# Fitting a minibinder to a Trp family regulator

How does a small protein get a grip on a surface rich in arginine, serine and glutamine? Water already suits these side chains, so a binder has to repay the water it displaces with well-placed charges and hydrogen bonds, while covering what nonpolar surface it can find. That is the problem posed by this largely helical site on a Trp family transcriptional regulator from Corynebacterium.

Target sequence: MTDYRAVMKLLVQQRSYRQIEQQLGCSHRTISRSNQVLRSLGIRTVDQVLALTDDELDELFVDGRSTGQGDFVPIDFDGGCQEVCV

Starting minibinder, 92 residues long: SPHSYSALVDQLPPALQALIDKGIDNMIISLDDAKSEKEFNRRLRASVARIRKIVKSEKNKKLLRRAIRQAVLEMFPGISAKSLRVLEDAIN

The two are predicted to dock like this:
């Protein structure tokens, strides 16, 4: 039930992860994922967030398939930050 | 939960909460960007050091230590034992 558009709007308005979690009830991981998408696309304003279509959001957040390989991914195994990488 | 990262920050003076929120969010962002465990641990130490400077009183330092620990554990539940030791060393 995550409204990614609402999360992104609050992020570009400089709300903290904790404030967004308290306001929307979504997990910090979902918020962090949404912020990664914003940063990868260079989106910095509410107008830019609102310009994203539902189809674009679906592509970006394909049920755990996005820029980060999945929402639940631990850093040690799938997030790219692993012992084996060094 | 009364011991969650969010609940622990709520116990800090309101004037400090925004600064702590920003510091912890920046830490999470920095850690998410890390491409190796070595880089993750380096960024973790640097971020914790910056956040710890925000508070001065021993009561607030104790609350902050707990908040940082919970933020990392909640955001990175797969954290390795090595990285967990780095965290514990950095917050103490």
């Amino acid at each position: 039930m995550t409204d990614y558009r609402a999360v992104m709007k609050l992020l570009v308005q400089q709300r903290s992860y904790r404030q967004i979690e308290q306001q929307l009830g979504c997990s910090h991981r979902t918020i962090s994922r949404s912020n990664q998408v914003l940063r990868s696309l260079g989106i910095r304003t509410v107008d830019q967030v609102l310009a994203l279509t539902d189809d674009e959001l679906d592509e970006l957040f394909v049920d755990g398939r996005s820029t980060g390989q999945g929402d639940f991914v631990p850093i040690d195994f799938d997030g790219g930050c692993q012992e084996v990488c060094v | 939960s009364p011991h969650s990262y969010s609940a622990l920050v709520d116990q800090l003076p309101p004037a400090l909460q925004a600064l702590i929120d920003k510091g912890i969010d920046n830490m999470i962002i920095s850690l998410d960007d890390a491409k190796s465990e070595k880089e993750f641990n380096r960024r973790l130490r640097a971020s914790v050091a910056r956040i710890r400077k925000i508070v001065k009183s021993e009561k607030n330092k104790k609350l902050l230590r707990r908040a940082i620990r919970q933020a990392v554990l909640e955001m990175f539940p797969g954290i390795s034992a090595k990285s967990l030791r780095v965290l514990e060393d950095a917050i103490n």

All structures and binding effects here are model predictions, and experiments might show something different.

At the start, the binder's first two helices surround target Arg18, the second helix continues past target Tyr17 to Arg39, and the fourth meets target His28 and Arg29. Each trial makes a swap or two in the reference, the best binder so far, and is judged against it. Swaps carry forward only when the variant becomes the new reference.

## The polar face of helix 2

Trial 1 changes aspartate 21 to asparagine in the binder's second helix, and the predicted loss is large. The aspartate nestles against target Ser16 and Arg18, with a hydrogen bond to the first and a salt bridge to the second. With asparagine, the binder cannot be placed reliably on the target. Since the two side chains are nearly the same shape, the missing negative charge is the likely cause.

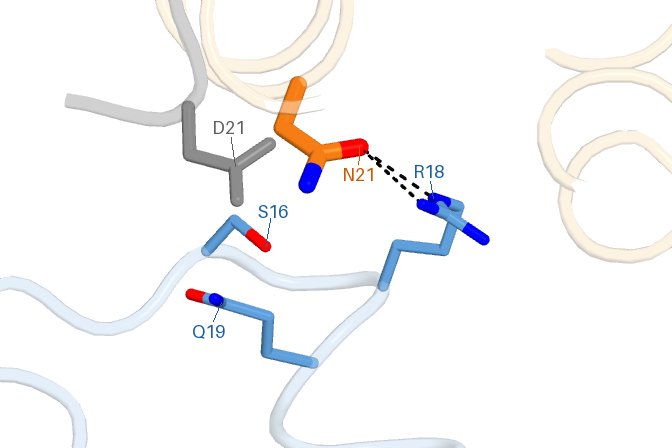
Aspartate 21 to asparagine, with the old side chain in gray, the new one in orange, and target Ser16, Arg18 and Gln19 in blue. Only one of the repeated predictions is pictured each time, with dashes for its possible hydrogen bonds; the text goes by what most predictions agree on, which may be fewer bonds.

Trial 2 changes aspartate 32 to asparagine, farther along that helix, and the modelled interface improves. The aspartate hydrogen-bonds to target Ser32 and Gln36. In a shifted pose, the asparagine keeps the bond to Ser32 and rests against Gln36. Both partners are neutral, so an amide may serve here at a lower cost in shed water than a charged group. This variant becomes the reference.

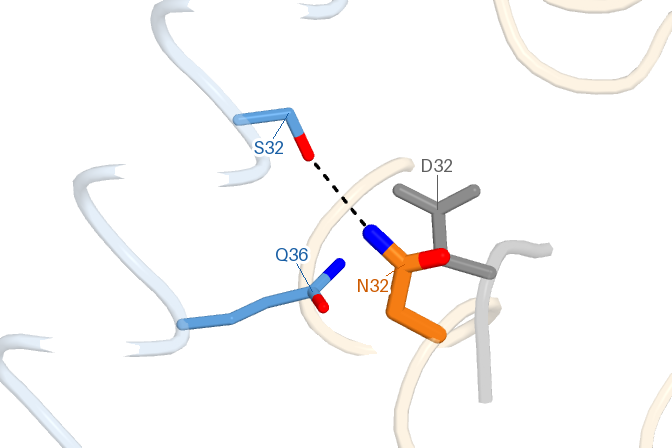
Aspartate 32 to asparagine, beside target Ser32 and Gln36.

## Around target His28

In trial 3, swapping glutamate 74 to leucine in helix 4 brings a predicted loss. The glutamate only grazes target His28 and Arg29, whereas leucine settles against His28. However, the binder shifts, losing the hydrogen bond from its Asp10 to target Gln22 and the contact between its Pro77 and target Arg29. The closer local fit apparently does not repay those losses.

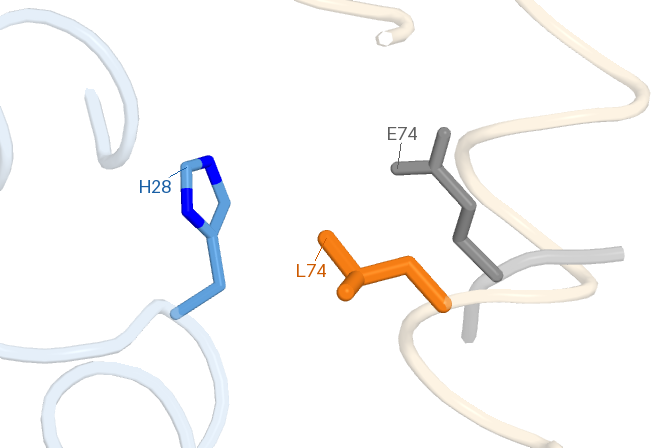
Glutamate 74 to leucine, beside target His28.

Trial 4 takes tyrosine 5 to histidine in helix 1. The modelled interface deteriorates sharply. Tyrosine lies against both Arg18 and His28 of the target, while histidine touches and hydrogen-bonds to His28 but lets go of Arg18. The pose moves, and binder Asp10 loses its bond to target Gln22. The smaller ring probably cannot span the surface that tyrosine covers.

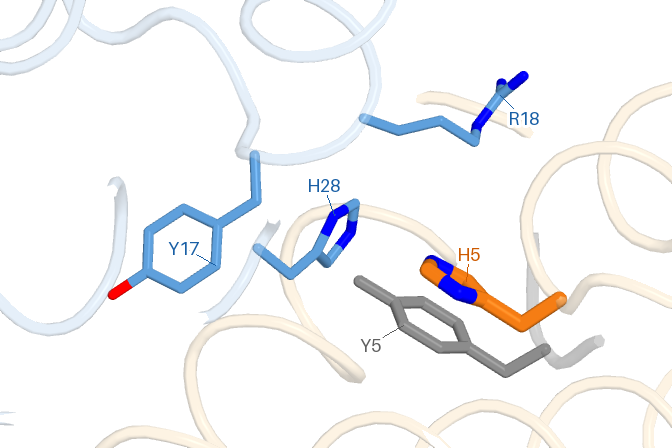
Tyrosine 5 to histidine, with target Tyr17, Arg18 and His28.

## The loops and the rim

Trial 5 pairs two loop swaps, lysine 35 to glutamate and serine 80 to phenylalanine, for a large predicted loss. Binder position 35 remains marginal, brushing target Phe72 before and both Gly70 and Phe72 afterward. Position 80 goes from skimming target Asp76 to leaning on Phe72 and Pro74, and the binder shifts. That new nonpolar contact looks attractive, so the contacts do not explain the loss, and neither swap can be blamed alone.

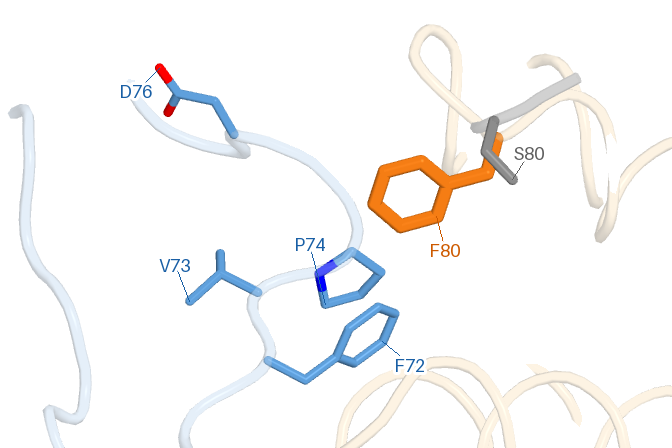
Serine 80 to phenylalanine, near target Phe72, Val73, Pro74 and Asp76.

Trial 6 combines asparagine 60 to aspartate in helix 4 with phenylalanine 76 to tyrosine in the following loop. The result is a predicted gain. Position 60 has no lasting contact with the target in either form, and Tyr76 gives up the phenylalanine's contact with target Ile75 without finding another. The contacts leave the gain unexplained, and the credit cannot be divided. Both swaps enter the reference.

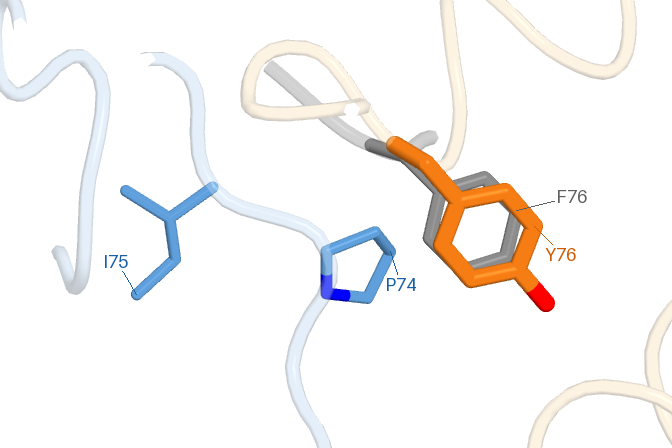
Phenylalanine 76 to tyrosine, with target Pro74 and Ile75.

Glutamate 37 to aspartate, in helix 3, is trial 7, and the modelled interface is essentially unchanged. The glutamate has no consistent partner at this stage, while the shorter aspartate meets target Phe72. An acidic group has little to offer a nonpolar ring, which may be why the contact counts for so little. The reference keeps Glu37.

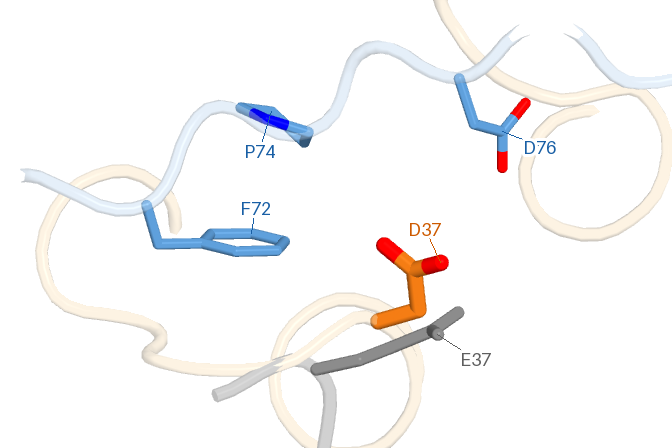
Glutamate 37 to aspartate, near target Phe72, Pro74 and Asp76.

Trial 8 changes tyrosine 76 to arginine, and the modelled interface deteriorates. Neither loop residue holds a stable contact with the target, but the pose shifts and neighboring binder Met75 parts from target Arg29. The effect seems indirect, perhaps acting through the way this loop positions the end of helix 4.

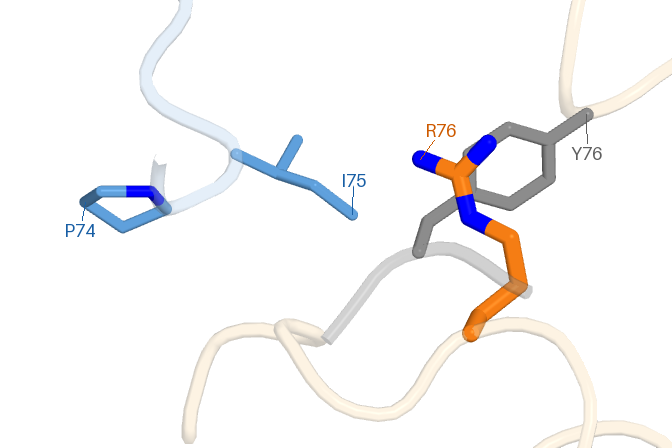
Tyrosine 76 to arginine, with target Pro74 and Ile75.

## Where the helices meet

Trial 9 swaps alanine 71 to isoleucine in helix 4 and yields a predicted gain. Alanine makes no regular contact, whereas the larger, branched isoleucine reaches target His28. Covering more of that ring plausibly accounts for the gain, even though the accompanying shift brings binder Glu74 close to another negative charge, target Glu21. Ile71 joins the reference.

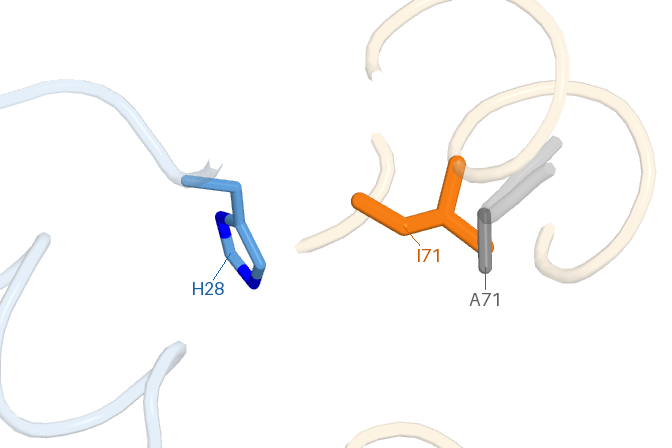
Alanine 71 to isoleucine, beside target His28.

In trial 10, aspartate 10 to valine in helix 1 comes with isoleucine 29 to alanine in helix 2. Together they give a predicted loss. Asp10 has a salt bridge to target Arg18 and a hydrogen bond to Gln22, and valine merely brushes Arg18. Ile29 lightly touches target Tyr17, Asn35 and Arg39, and alanine skims only Arg39. Binder Ser6 also switches its hydrogen bond from target Gln22 to Glu21, and binder Asp25 slips off target Ser16. The lost salt bridge is a natural suspect, but the pair does not isolate it.

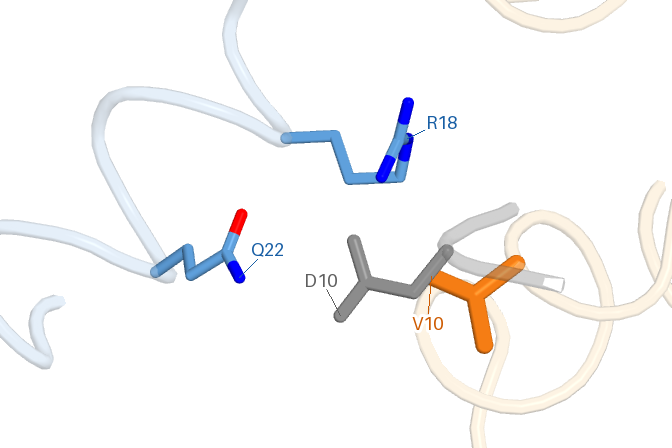
Aspartate 10 to valine, with target Arg18 and Gln22.

With aspartate 25 to phenylalanine in helix 2, trial 11 sees the modelled interface deteriorate. The aspartate sits against target Ser16 and Tyr17 and hydrogen-bonds to the Tyr17 backbone. Phenylalanine touches target Leu11, Tyr17 and Asn35, but cannot make that bond. As the pose shifts, binder Ser6 and Glu74 gain bonds to target Glu21 and His28, respectively. Meanwhile binder Ser6 and Asp10 release target Gln22, and binder Asp21 loses its bond to target Ser16. The bulky ring appears to disturb a polar network worth more than the new contacts.

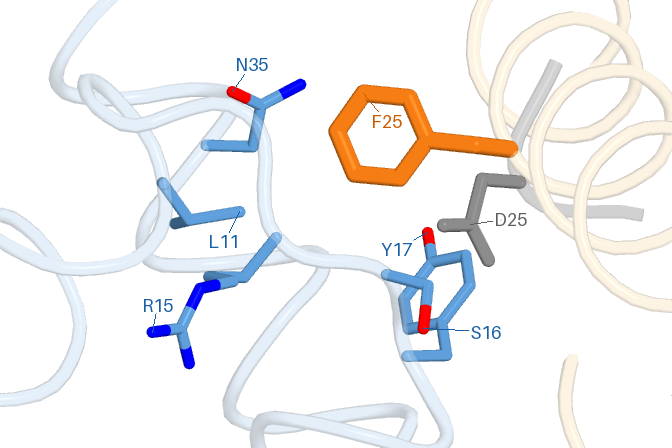
Aspartate 25 to phenylalanine, among target Leu11, Arg15, Ser16, Tyr17 and Asn35.

Trial 12 takes tyrosine 76 to proline, just past helix 4, and a large predicted loss follows. Unlike tyrosine, proline does reach the target, at Arg29. But the binder moves and its Met75 loses both target His28 and Arg29, which the separation of binder Glu74 from target Glu21 does not offset. Proline restricts the backbone and may reshape this turn. As with arginine here, the loss coincides with a disturbed Met75.

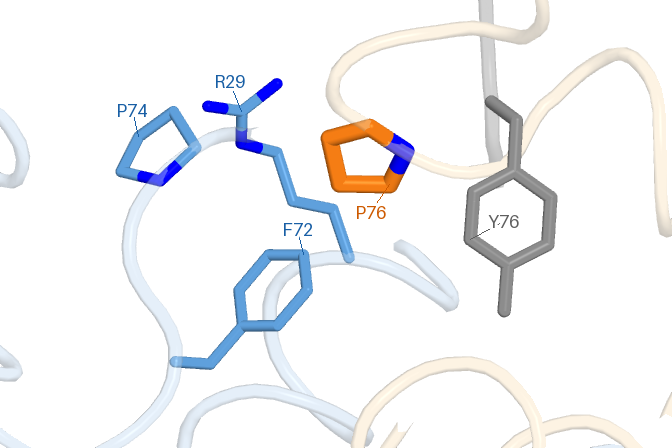
Tyrosine 76 to proline, with target Arg29, Phe72 and Pro74.

## The ends of helices 2 and 4

Trial 13 changes asparagine 32 to leucine and aspartate 33 to glutamate in helix 2. The modelled interface deteriorates. Leucine forfeits the hydrogen bond to target Ser32 and makes only glancing contact with Ser32 and Gln36, while Glu33 preserves the salt bridge to target Arg39. Binder Asp25 also loses touch with target Ser16. The missing hydrogen bond could matter, although the longer acid may contribute too.

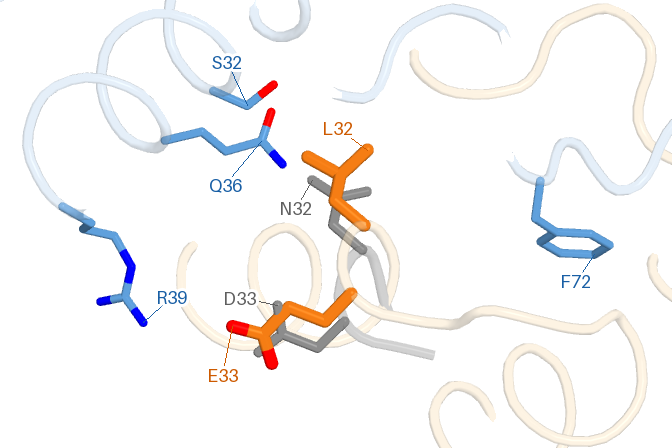
Asparagine 32 to leucine and aspartate 33 to glutamate, with target Ser32, Gln36, Arg39 and Phe72.

Trial 14, asparagine 32 to histidine, gives no clear predicted gain or loss. In a shifted pose, histidine trades the bond to target Ser32 for one to Gln36 and lies against that glutamine. This fits the idea that the position suits a mostly neutral side chain able to hydrogen-bond, with some freedom in its partner. Asn32 stays in the reference.

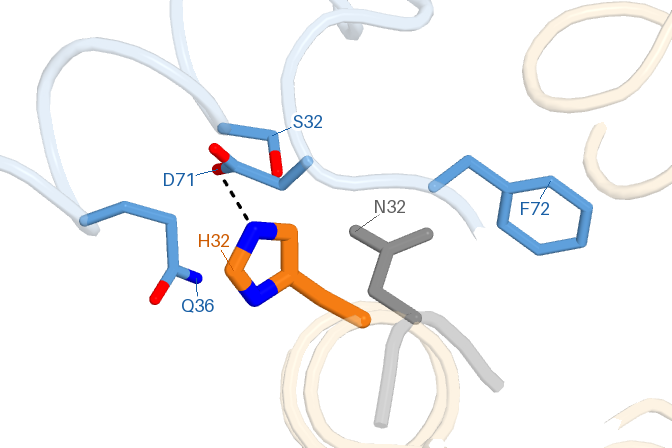
Asparagine 32 to histidine, near target Ser32, Gln36, Asp71 and Phe72.

For trial 15 the swap is glutamate 74 to glutamine in helix 4, and the modelled interface holds about level. Glutamine removes the like-charge pairing with target Glu21, and a backbone hydrogen bond forms with target Arg29. Both sound helpful, but the repulsion may be mild to begin with, as it often is where water screens the charges. The reference retains Glu74.

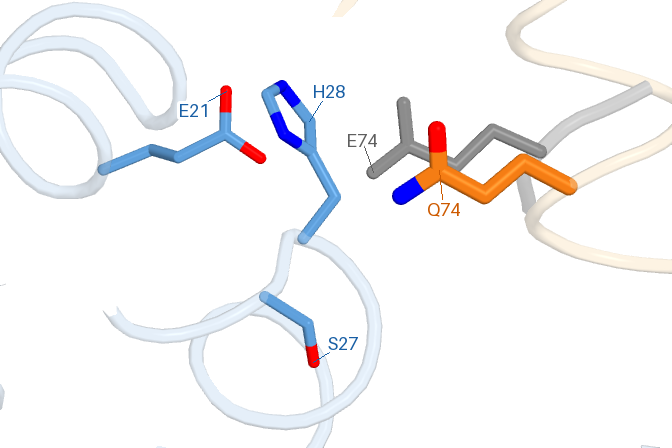
Glutamate 74 to glutamine, with target Glu21, Ser27 and His28.

## Along helix 2 and its neighbors

Trial 16 changes aspartate 21 to threonine, and the modelled interface deteriorates severely. No trustworthy pose emerges to show what replaces the aspartate's links to target Ser16 and Arg18. Threonine, like asparagine, can hydrogen-bond but carries no charge, which strengthens the inference that this spot needs a carboxylate.

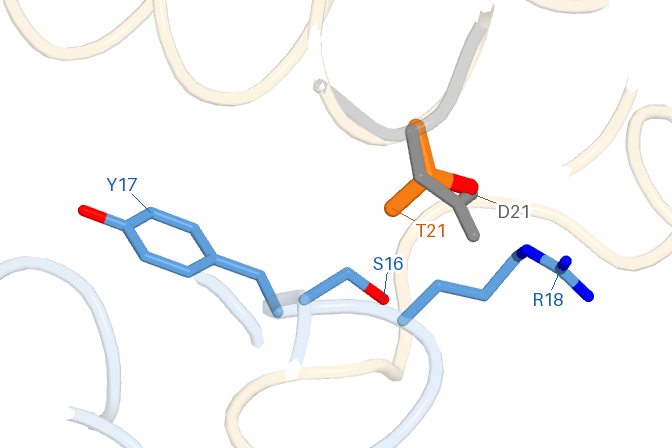
Aspartate 21 to threonine, with the variant laid onto the earlier design's pose beside target Ser16, Tyr17 and Arg18.

Trial 17 joins tyrosine 5 to tryptophan in helix 1 with aspartate 25 to arginine in helix 2. The predicted loss is large. Tryptophan keeps the contacts with target Arg18 and His28, adding Tyr17 and a hydrogen bond to His28. Arginine exchanges the bond to the target's Tyr17 backbone for bonds to the backbone of Leu11 and Arg15, and lies along Leu11, Gln14 and Tyr17. In the shifted pose, binder Glu74 bonds to target His28, but the bonds from binder Ser6 and Asp10 to target Gln22, and from binder Asp21 to target Ser16, disappear. Those same bonds vanish with Phe25, suggesting trouble with bulk at position 25, though tryptophan's share is unknown.

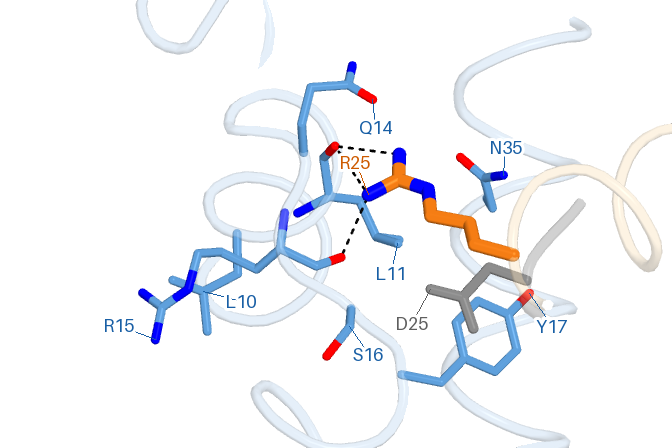
Aspartate 25 to arginine, among target residues including Leu11, Gln14, Arg15, Ser16 and Tyr17.

In trial 18, aspartate 25 to serine accompanies isoleucine 79 to tryptophan, a loop swap, and the modelled interface deteriorates greatly. Serine bonds to the backbone of target Gln14, giving up the aspartate's contacts with Ser16 and Tyr17. Binder position 79 trades a faint contact with target Ile75 for an equally faint one with Val73. The binder adopts a different pose altogether, and either swap or both could be responsible.

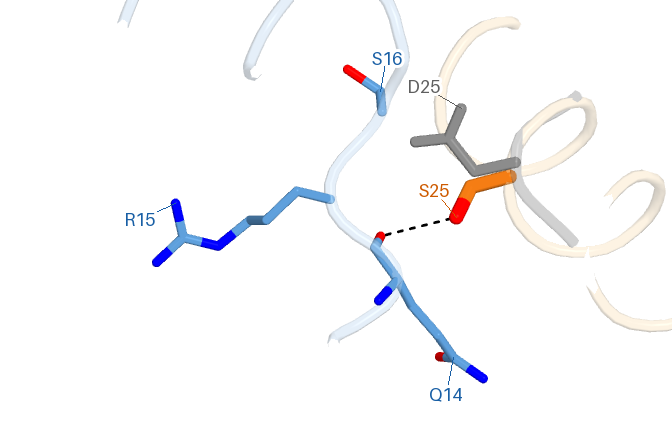
Aspartate 25 to serine, with the old binder laid onto the new pose near target Gln14, Arg15 and Ser16.

Trial 19 swaps alanine 34 to serine in the loop after helix 2, with little predicted change. Alanine just grazes target Phe72, and serine has no persistent contact, so there is probably little at stake for these small side chains. The reference keeps Ala34.

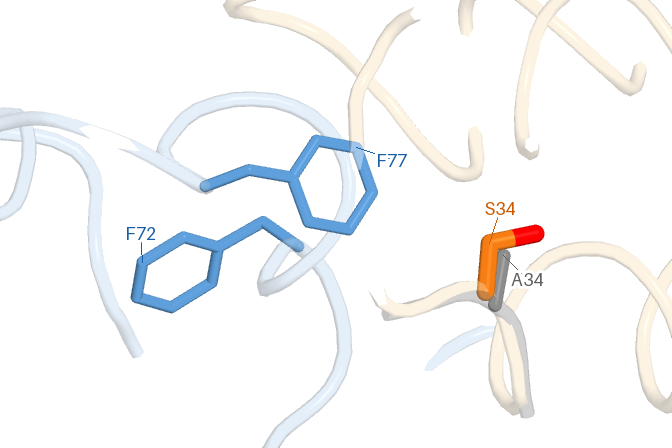
Alanine 34 to serine, near target Phe72 and Phe77.

## The whole interface

The best design is the reference established in trial 9, a large predicted gain over the start, with a confidently modelled interface. It carries aspartate 32 to asparagine, asparagine 60 to aspartate, alanine 71 to isoleucine and phenylalanine 76 to tyrosine.

Final sequence: SPHSYSALVDQLPPALQALIDKGIDNMIISLNDAKSEKEFNRRLRASVARIRKIVKSEKDKKLLRRAIRQIVLEMYPGISAKSLRVLEDAIN

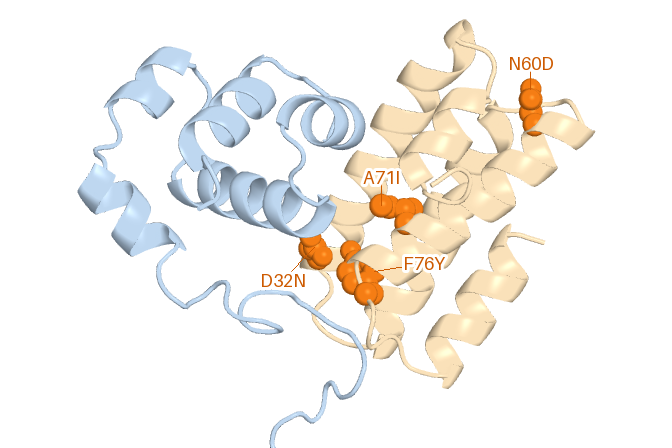
The final complex, with the target in pale blue, the binder in pale orange and side chains that differ from the start as orange spheres.

The predictions favor a binder built around target Arg18. The clearest requirement is the charge of binder Asp21, backed by the salt bridge from Asp10 and contacts from Ser6, Val9 and Gln17. Binder position 5 is best served by a ring such as tyrosine that spans target Arg18 and His28, and position 25 by a compact aspartate that bonds to the target's Tyr17 backbone.

Farther out, they favor a neutral hydrogen-bonding residue, asparagine or histidine, at binder position 32, beside an Asp33 that pairs with target Arg39. Target His28 is well matched by nonpolar cover from binder Ile71 and Met75. Binder position 74 accepts glutamate or glutamine, while Asp60 and Tyr76 are supported as a gain only together.

The predictions argue against neutralizing position 21, adding bulk at 25, or placing histidine at 5, leucine at 74, or arginine or proline at 76. Above all, they discourage buying a new local contact at the price of the hydrogen bonds to target Ser16 and Gln22, or of binder Met75's seat against target His28 and Arg29.